An arginine on a loop of the target meets a glutamate, a tyrosine and an aspartate of the starting binder, bringing charge pairing and side-chain packing together at one spot. The target is a thioesterase domain-containing protein from hard ticks (Ixodidae), possibly shown as a single domain, and the binder is a helical minibinder of 64 residues. Plausible as they may look, all structures and binding effects here are computed rather than measured.

Target sequence: MFLVLPQVKLVSCEQEVAHFEMLVEKPHCNLSGTLHGGMAATLVDFYTCVLLSTAYDRRVLFASTELKTRFLGPAKMGDTILMETLIIHAGRTLACAEMDILDKATKKILVQGTHTAFIVPDEGK

Starting binder: SLRIFLNLFLEYIYDLFKKFGNEGLEKAIEAANEAIEEVKKKGLTDEEEIKKVFEKKFEEALKQ

Co-folded model of the target and the binder:
């Protein structure tokens, strides 16, 4: 099974907030030419972990306990989406982050995502 | 799988962030994008070959 890897750009990063953007291309889309819901969920999963990792002073592994996505509107092939990502909580045992995916041109919110993850213990040290 | 690539990426984010601070995240994203472009250009489908491309780009970023 071929897995399509999107190219994502970091727009800005403050301590607990990061903004990413991505061009929506054909491989990211369903047959109707809009961003596949599974792809959107993957972006929430992956890039919330990227931001969460910057809150720790050691290497951390995350085990997702909840990934929630609310689909509010389509992202069309050829559009650029903004992925506004926020750390809600970066604790010792649990971490939580949110991501809003917006249409860059209209600023309309297309996806609201939340990600809660367990911090895998550092037992090998 | 995608989880394997996430875990690889997170390991290098730590190293880059430790060395470069906030700029390290930007370097990690750029290295990943360069790796993705090479994977696409070469039509790579083998997981180990793709992983080596990512590792090479991340190591190059660490040396800057």
């Amino acid at each position: 099974m071929f897995l399509v890897l999107p190219q994502v750009k970091l727009v800005s990063c403050e301590q607990e907030v990061a903004h990413f953007e991505m061009l929506v291309e054909k491989p990211h889309c369903n047959l109707s030419g809009t961003l596949h819901g599974g792809m959107a969920a993957t972006l929430v999963d992956f890039y919330t972990c990227v931001l969460l990792s910057t809150a720790y002073d050691r290497r951390v592994l995350f085990a997702s306990t909840e990934l929630k996505t609310r689909f509010l509107g389509p992202a069309k092939m050829g559009d650029t989406i903004l992925m506004e990502t926020l750390i809600i909580h970066a604790g010792r045992t649990l971490a939580c982050a949110e991501m809003d995916i917006l249409d860059k041109a209209t600023k309309k919110i297309l996806v609201q995502g939340t990600h809660t993850a367990f911090i895998v213990p550092d037992e090998g040290k | 799988s995608l989880r394997i690539f996430l875990n690889l990426f997170l390991e290098y984010i730590y190293d880059l962030f430790k060395k470069f601070g906030n700029e390290g995240l930007e370097k990690a994203i750029e290295a990943a994008n360069e790796a993705i472009e090479e994977v696409k250009k070469k039509g790579l489908t083998d997981e180990e070959e793709i992983k080596k491309v990512f590792e090479k780009k991340f190591e190059e970023a660490l040396k800057q």

That arginine is Arg59. The binder's first helix reaches it after running along a target helix that carries Asp45, Phe46, Cys49, Val50 and Thr54. The binder's second helix lies over the target's N-terminal stretch, from Leu5 to Cys13, and also touches its Phe20. Each round makes one mutation in the parent, meaning the best design so far.

Round 1 puts lysine in place of Glu37, on the binder's second helix. The predicted consequence is preserved binding. The glutamate forms a hydrogen bond with target Gln7, whereas the lysine simply rests against it, and binder Asn22 picks up a contact with target Cys13. That hydrogen bond appears to be replaceable, but the exchange brings no gain and the parent stays.

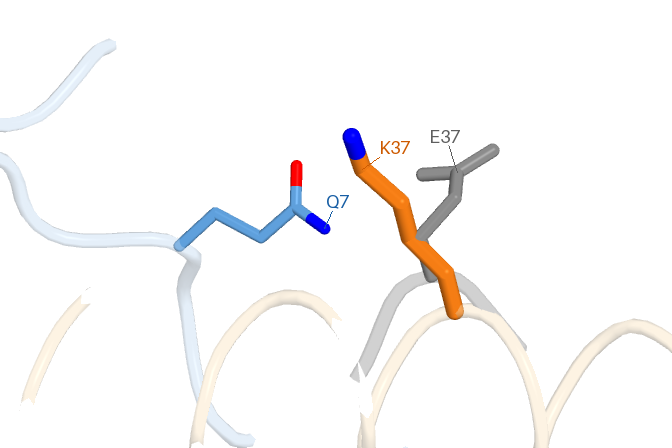
Lysine in place of Glu37 beside target Gln7, with the old side chain in gray, the new one in orange and the target in blue. Only one of the repeated predictions is pictured each time, with dashes for its possible hydrogen bonds; the discussion ignores those that don't recur across predictions.

Round 2 tries methionine in place of Ile29, on the same helix. Set against the parent, this variant is a stronger predicted binder. The isoleucine touches target Leu10 and Phe20; the methionine keeps Phe20 and trades Leu10 for Val8 and Tyr47. A longer, unbranched chain may follow this hydrophobic surface more closely, although contacts shift elsewhere too. Met29 is carried forward.

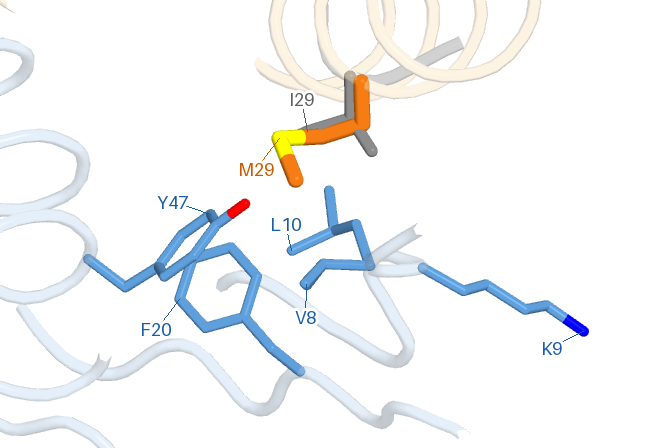
Methionine in place of Ile29, with target Val8, Leu10, Phe20 and Tyr47.

Round 3 brings glutamine in place of Ala32, a probable improvement in computed binding. The alanine has no steady partner on the target. Glutamine is long enough to form a hydrogen bond with target Tyr47, and binder Leu25 gains a contact with target Thr54. The likely benefit is a polar partner for a tyrosine that Met29 already touches. Gln32 joins the parent.

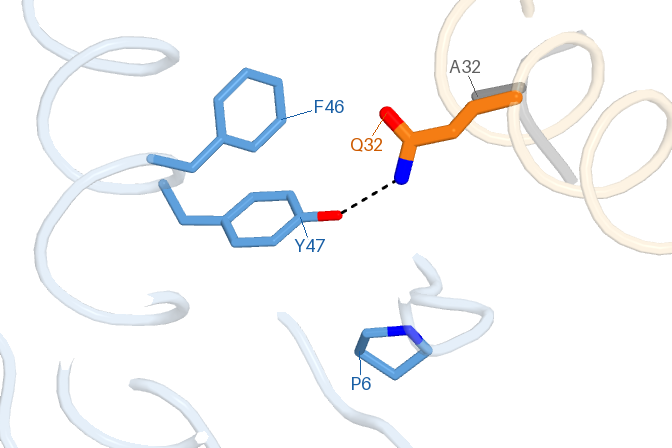
Glutamine in place of Ala32, with target Pro6, Phe46 and Tyr47.

Round 4 sets glutamine in place of Met29. The predicted consequence is greatly weakened binding. The parent's methionine lies against target Tyr47, but the variant cannot be placed reliably on the target, so its contacts are unknown. Since the two side chains are similar in length, the polar amide is the likelier problem in these hydrophobic surroundings. Met29 stays.

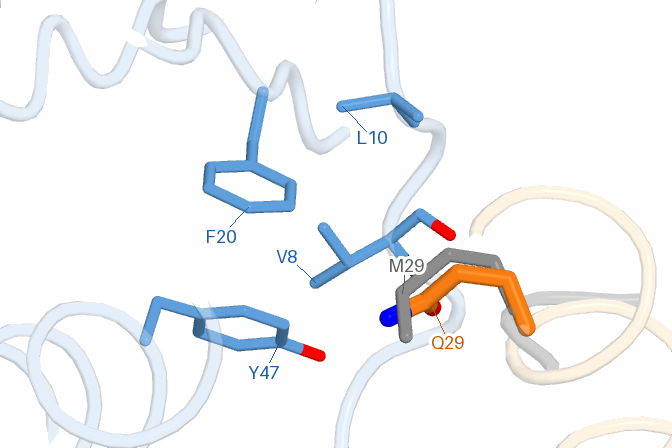
Glutamine in place of Met29, with target Val8, Leu10, Phe20 and Tyr47.

Round 5 moves to the first helix, with valine in place of Asp15. Compared with the parent, the variant is expected to bind more weakly. The aspartate forms a salt bridge with target Arg59, which the uncharged valine only grazes. Binder Glu11 takes up a salt bridge with that arginine, apparently without making good the loss, and binder Tyr14 loses a hydrogen bond to the backbone of target Arg58. Asp15 is retained.

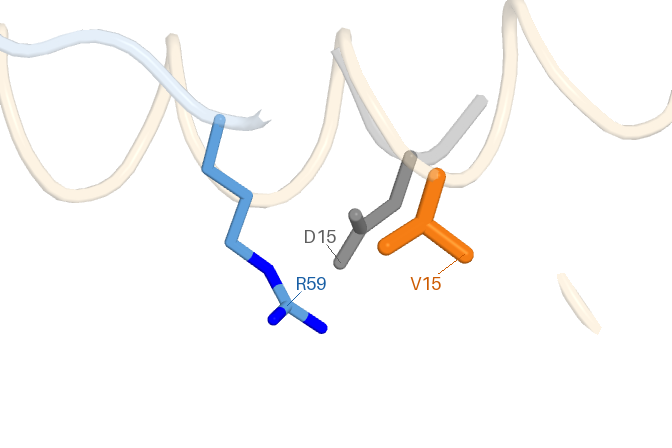
Valine in place of Asp15, beside target Arg59.

Round 6 tests alanine in place of Leu25, on the second helix: probably a severe impairment of modelled binding. The leucine spans target Leu10, Cys13 and Thr54, and without it no trustworthy arrangement of the complex emerges. A methyl group presumably cannot fill the space between the target's strand and helix. The parent keeps its leucine.

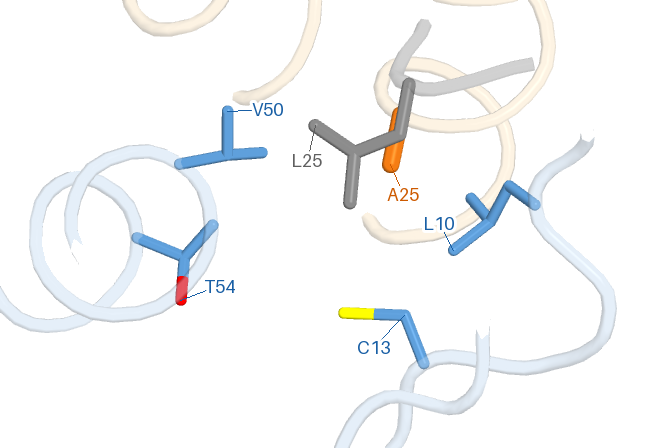
Alanine in place of Leu25, with target Leu10, Cys13, Val50 and Thr54.

Round 7 introduces leucine in place of Asn33, also on the second helix. The computed consequence is much weaker binding. The asparagine lies against target Gln7 and makes backbone hydrogen bonds with both Gln7 and Val8. Leucine touches target Gln7 and Lys9 but makes neither bond. Exposed backbone needs polar partners, and new hydrophobic contacts elsewhere do not seem to compensate. The mutation is dropped.

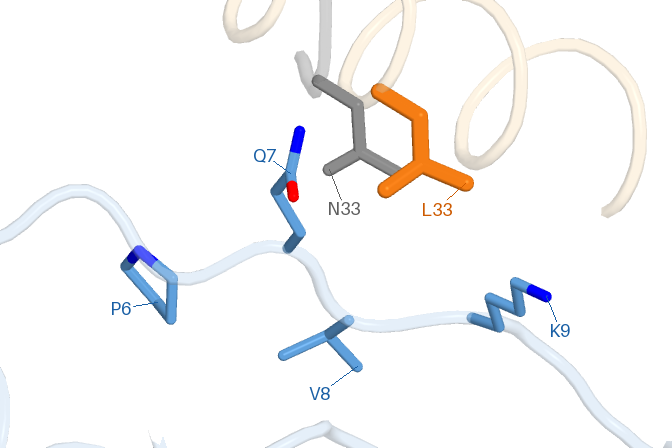
Leucine in place of Asn33, with target Pro6, Gln7, Val8 and Lys9.

Round 8 places tyrosine in place of Asn33. Next to the parent, this variant is a weaker predicted binder. Like leucine, tyrosine touches target Gln7 and Lys9, but it preserves the backbone hydrogen bond with Gln7 while losing the one to Val8. That partial rescue may explain why it costs less than leucine. Asn33 remains.

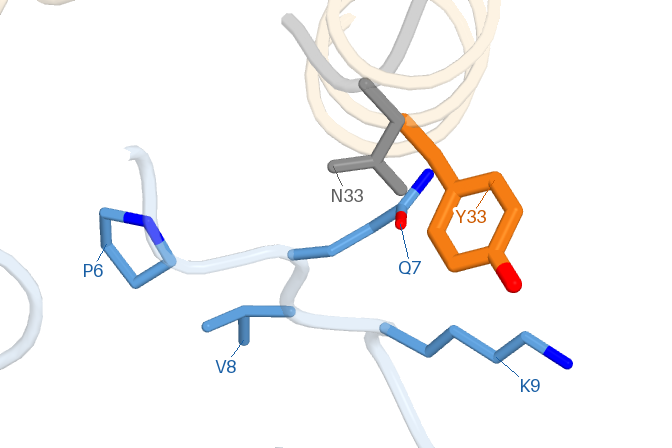
Tyrosine in place of Asn33, with target Pro6, Gln7, Val8 and Lys9.

Round 9 puts arginine in place of Phe17, toward the end of the first helix, and the prediction is a large improvement in binding. The phenylalanine leans on target Thr54. Arginine keeps that contact and adds hydrogen bonds to the backbone of target Thr54 and Tyr56, where the helix gives way to a loop. Carbonyl groups at a helix end often lack partners, so a positively charged donor plausibly suits the spot. Packing also rearranges along the binder's first helix. Arg17 is carried forward.

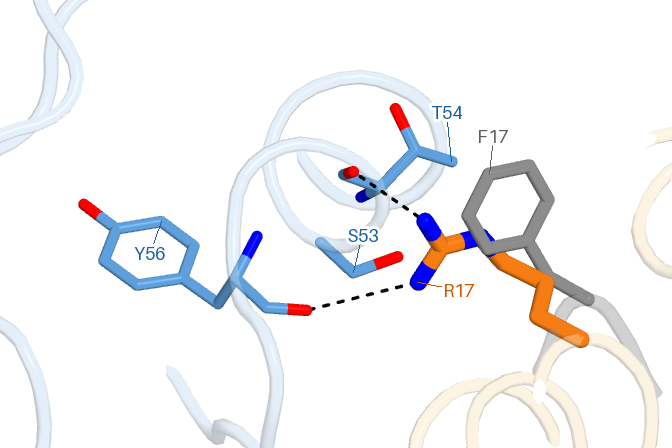
Arginine in place of Phe17, with target Ser53, Thr54 and Tyr56.

Round 10 uses glutamate in place of Asp15. The expected consequence is unchanged binding. Both side chains form the salt bridge with target Arg59. Taken with the valine result, this suggests that negative charge matters more here than exact length. The parent keeps aspartate.

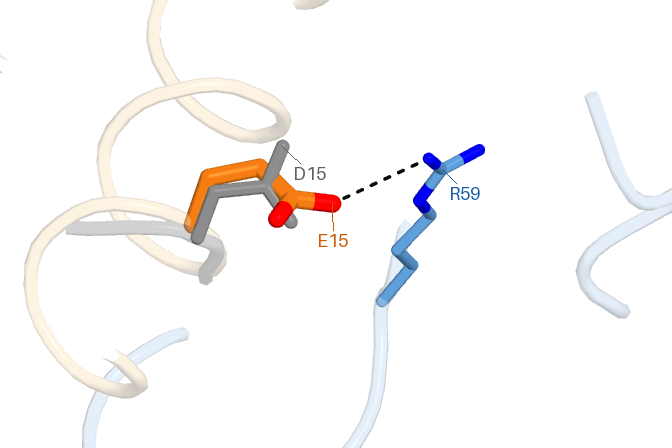
Glutamate in place of Asp15, beside target Arg59.

Round 11 tries leucine in place of Glu26, on the second helix. The variant and the parent are modelled as equivalent binders. The glutamate hardly reaches target Leu10, while the leucine settles against it; meanwhile binder Ile50 loses touch with target Phe2. A new hydrophobic contact need not bring a net gain, and this one is not adopted.

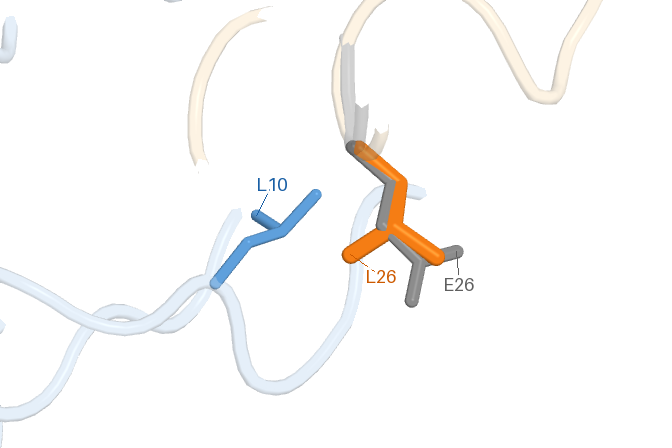
Leucine in place of Glu26, beside target Leu10.

Round 12 has alanine in place of Arg17, a probable impairment of predicted binding. The hydrogen bonds to the backbone of target Thr54 and Tyr56 disappear, along with the packing against Thr54, and alanine finds no lasting contact. Nothing else changes at the interface, which supports the view that the arginine's own interactions account for its value. Arg17 stays.

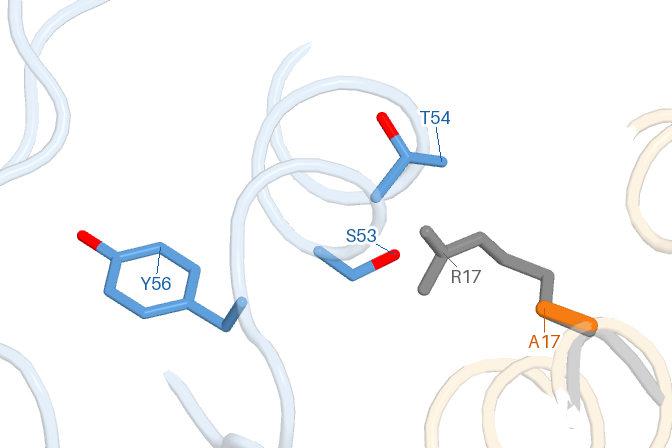
Alanine in place of Arg17, with target Ser53, Thr54 and Tyr56.

Round 13 turns to the third helix, with glutamate in place of Ile50. As a consequence, computed binding is about the same. The isoleucine touches target Phe2, and the glutamate touches neighboring Leu3 instead. Binder Phe5 makes the same switch, so the target's N-terminal tail may be flexible enough to adjust. The parent is unchanged.

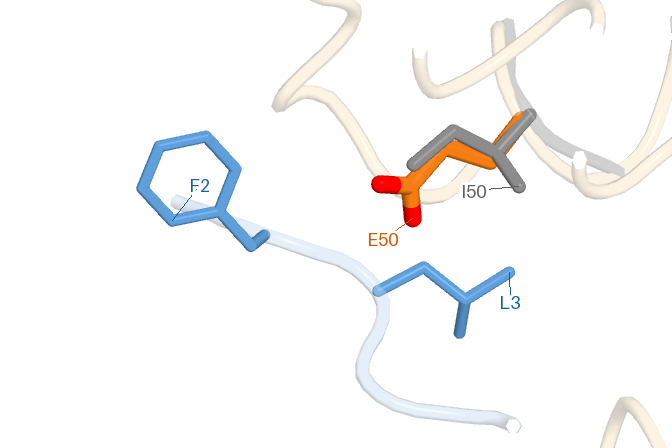
Glutamate in place of Ile50, with target Phe2 and Leu3.

Round 14 sets phenylalanine in place of the binder's Leu10, midway along the first helix. Against the parent, this variant is predicted to be a far weaker binder. The leucine sits on target Leu61 and Phe62. The ring keeps Phe62, leaves Leu61 and meets target Phe46, Cys49, Val50 and Ser53, while binder Leu6 loses target Cys49. The added contacts do not explain the result, though the ring may be too bulky for the helix to seat well. Leucine is kept.

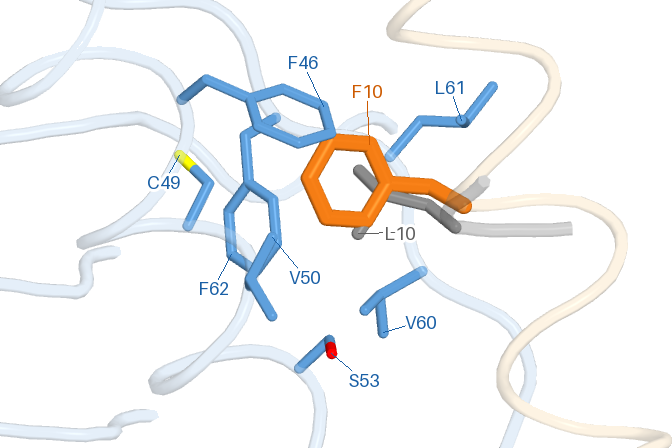
Phenylalanine in place of binder Leu10, with target Phe46, Cys49, Val50, Ser53, Leu61 and Phe62.

Round 15 brings aspartate in place of Phe5, early in the first helix: a likely impairment of modelled binding. The phenylalanine rests against target Phe2, whereas aspartate holds no steady contact. Farther along, binder Leu10 loses target Leu61, and binder Glu11 loses its backbone hydrogen bond with target Arg59. Those two losses also occur in neutral rounds, so the missing nonpolar contact with the target's tail is the better suspect. Phe5 remains.

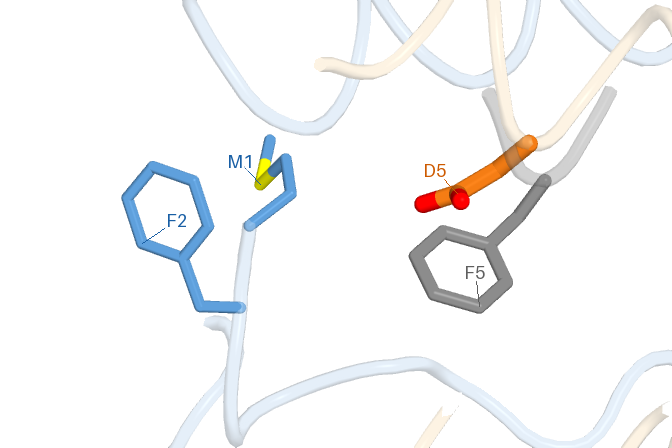
Aspartate in place of Phe5, with target Met1 and Phe2.

Round 16 reverses a charge on the first helix, with arginine in place of Glu11. The predicted consequence is preserved binding. The backbone hydrogen bond with target Arg59 gives way to packing and a salt bridge with target Asp122. One polar interaction seems to stand in for another, and the parent keeps Glu11.

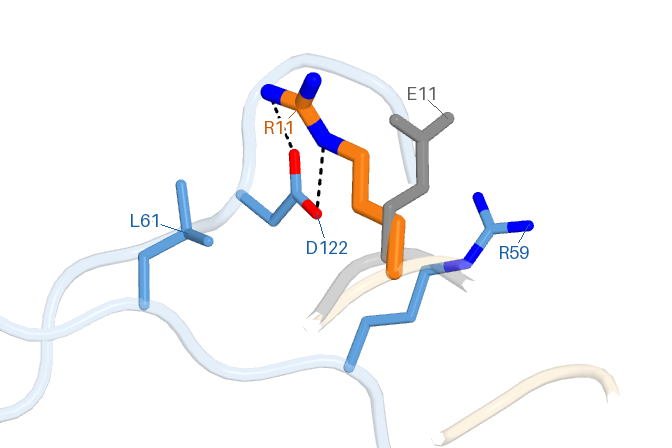
Arginine in place of Glu11, with target Arg59, Leu61 and Asp122.

Round 17 tests arginine in place of Tyr14, one turn along. Set beside the parent, the variant is a weaker computed binder. The tyrosine lies across target Asp57, Arg58 and Arg59, while the arginine touches only the latter two. It covers less of the loop and brings positive charge next to two target arginines, and either could account for the decline. Tyr14 stays.

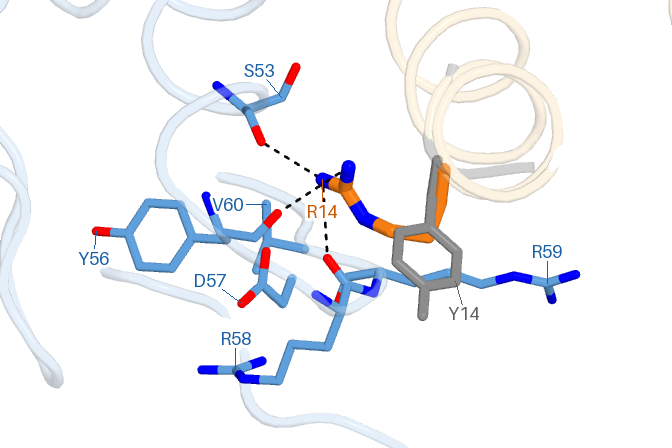
Arginine in place of Tyr14, with target Asp57, Arg58 and Arg59.

The best design overall is the parent that emerges from round 9, with methionine in place of Ile29, glutamine in place of Ala32 and arginine in place of Phe17. It is predicted to bind far better than the starting design, and its interface is modelled with confidence.

Final binder: SLRIFLNLFLEYIYDLRKKFGNEGLEKAMEAQNEAIEEVKKKGLTDEEEIKKVFEKKFEEALKQ

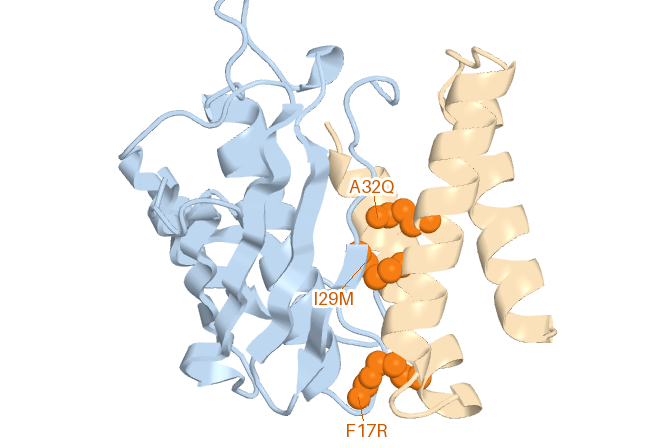
The whole final complex, with the target in pale blue, the binder in pale orange and the side chains that differ from the start as orange spheres.

For this target, the predictions favor well-fitted hydrophobic side chains alongside polar ones that reach its backbone. On the binder's first helix, that means a nonpolar group such as Phe5 by the target's tail, leucine at position 10 against target Leu61 and Phe62, and Tyr14 across the loop bearing target Arg59. Position 15 suits either acidic residue, and Arg17 supplies hydrogen bonds where the target helix ends. On the second helix, they favor Leu25 against target Leu10 and Cys13, Met29 among target Val8, Phe20 and Tyr47, Gln32 as a partner for that tyrosine, and Asn33 along the backbone of target Gln7 and Val8.

Binder positions 11, 26, 37 and 50 each tolerate the one replacement tried, with no predicted gain. The changes that the predictions argue against are shrinking Leu25 or Arg17, enlarging the binder's Leu10 to a ring, making position 5 or 29 polar, putting positive charge at 14, removing the negative charge at 15, and trading the hydrogen bonds of Asn33 for hydrophobic bulk.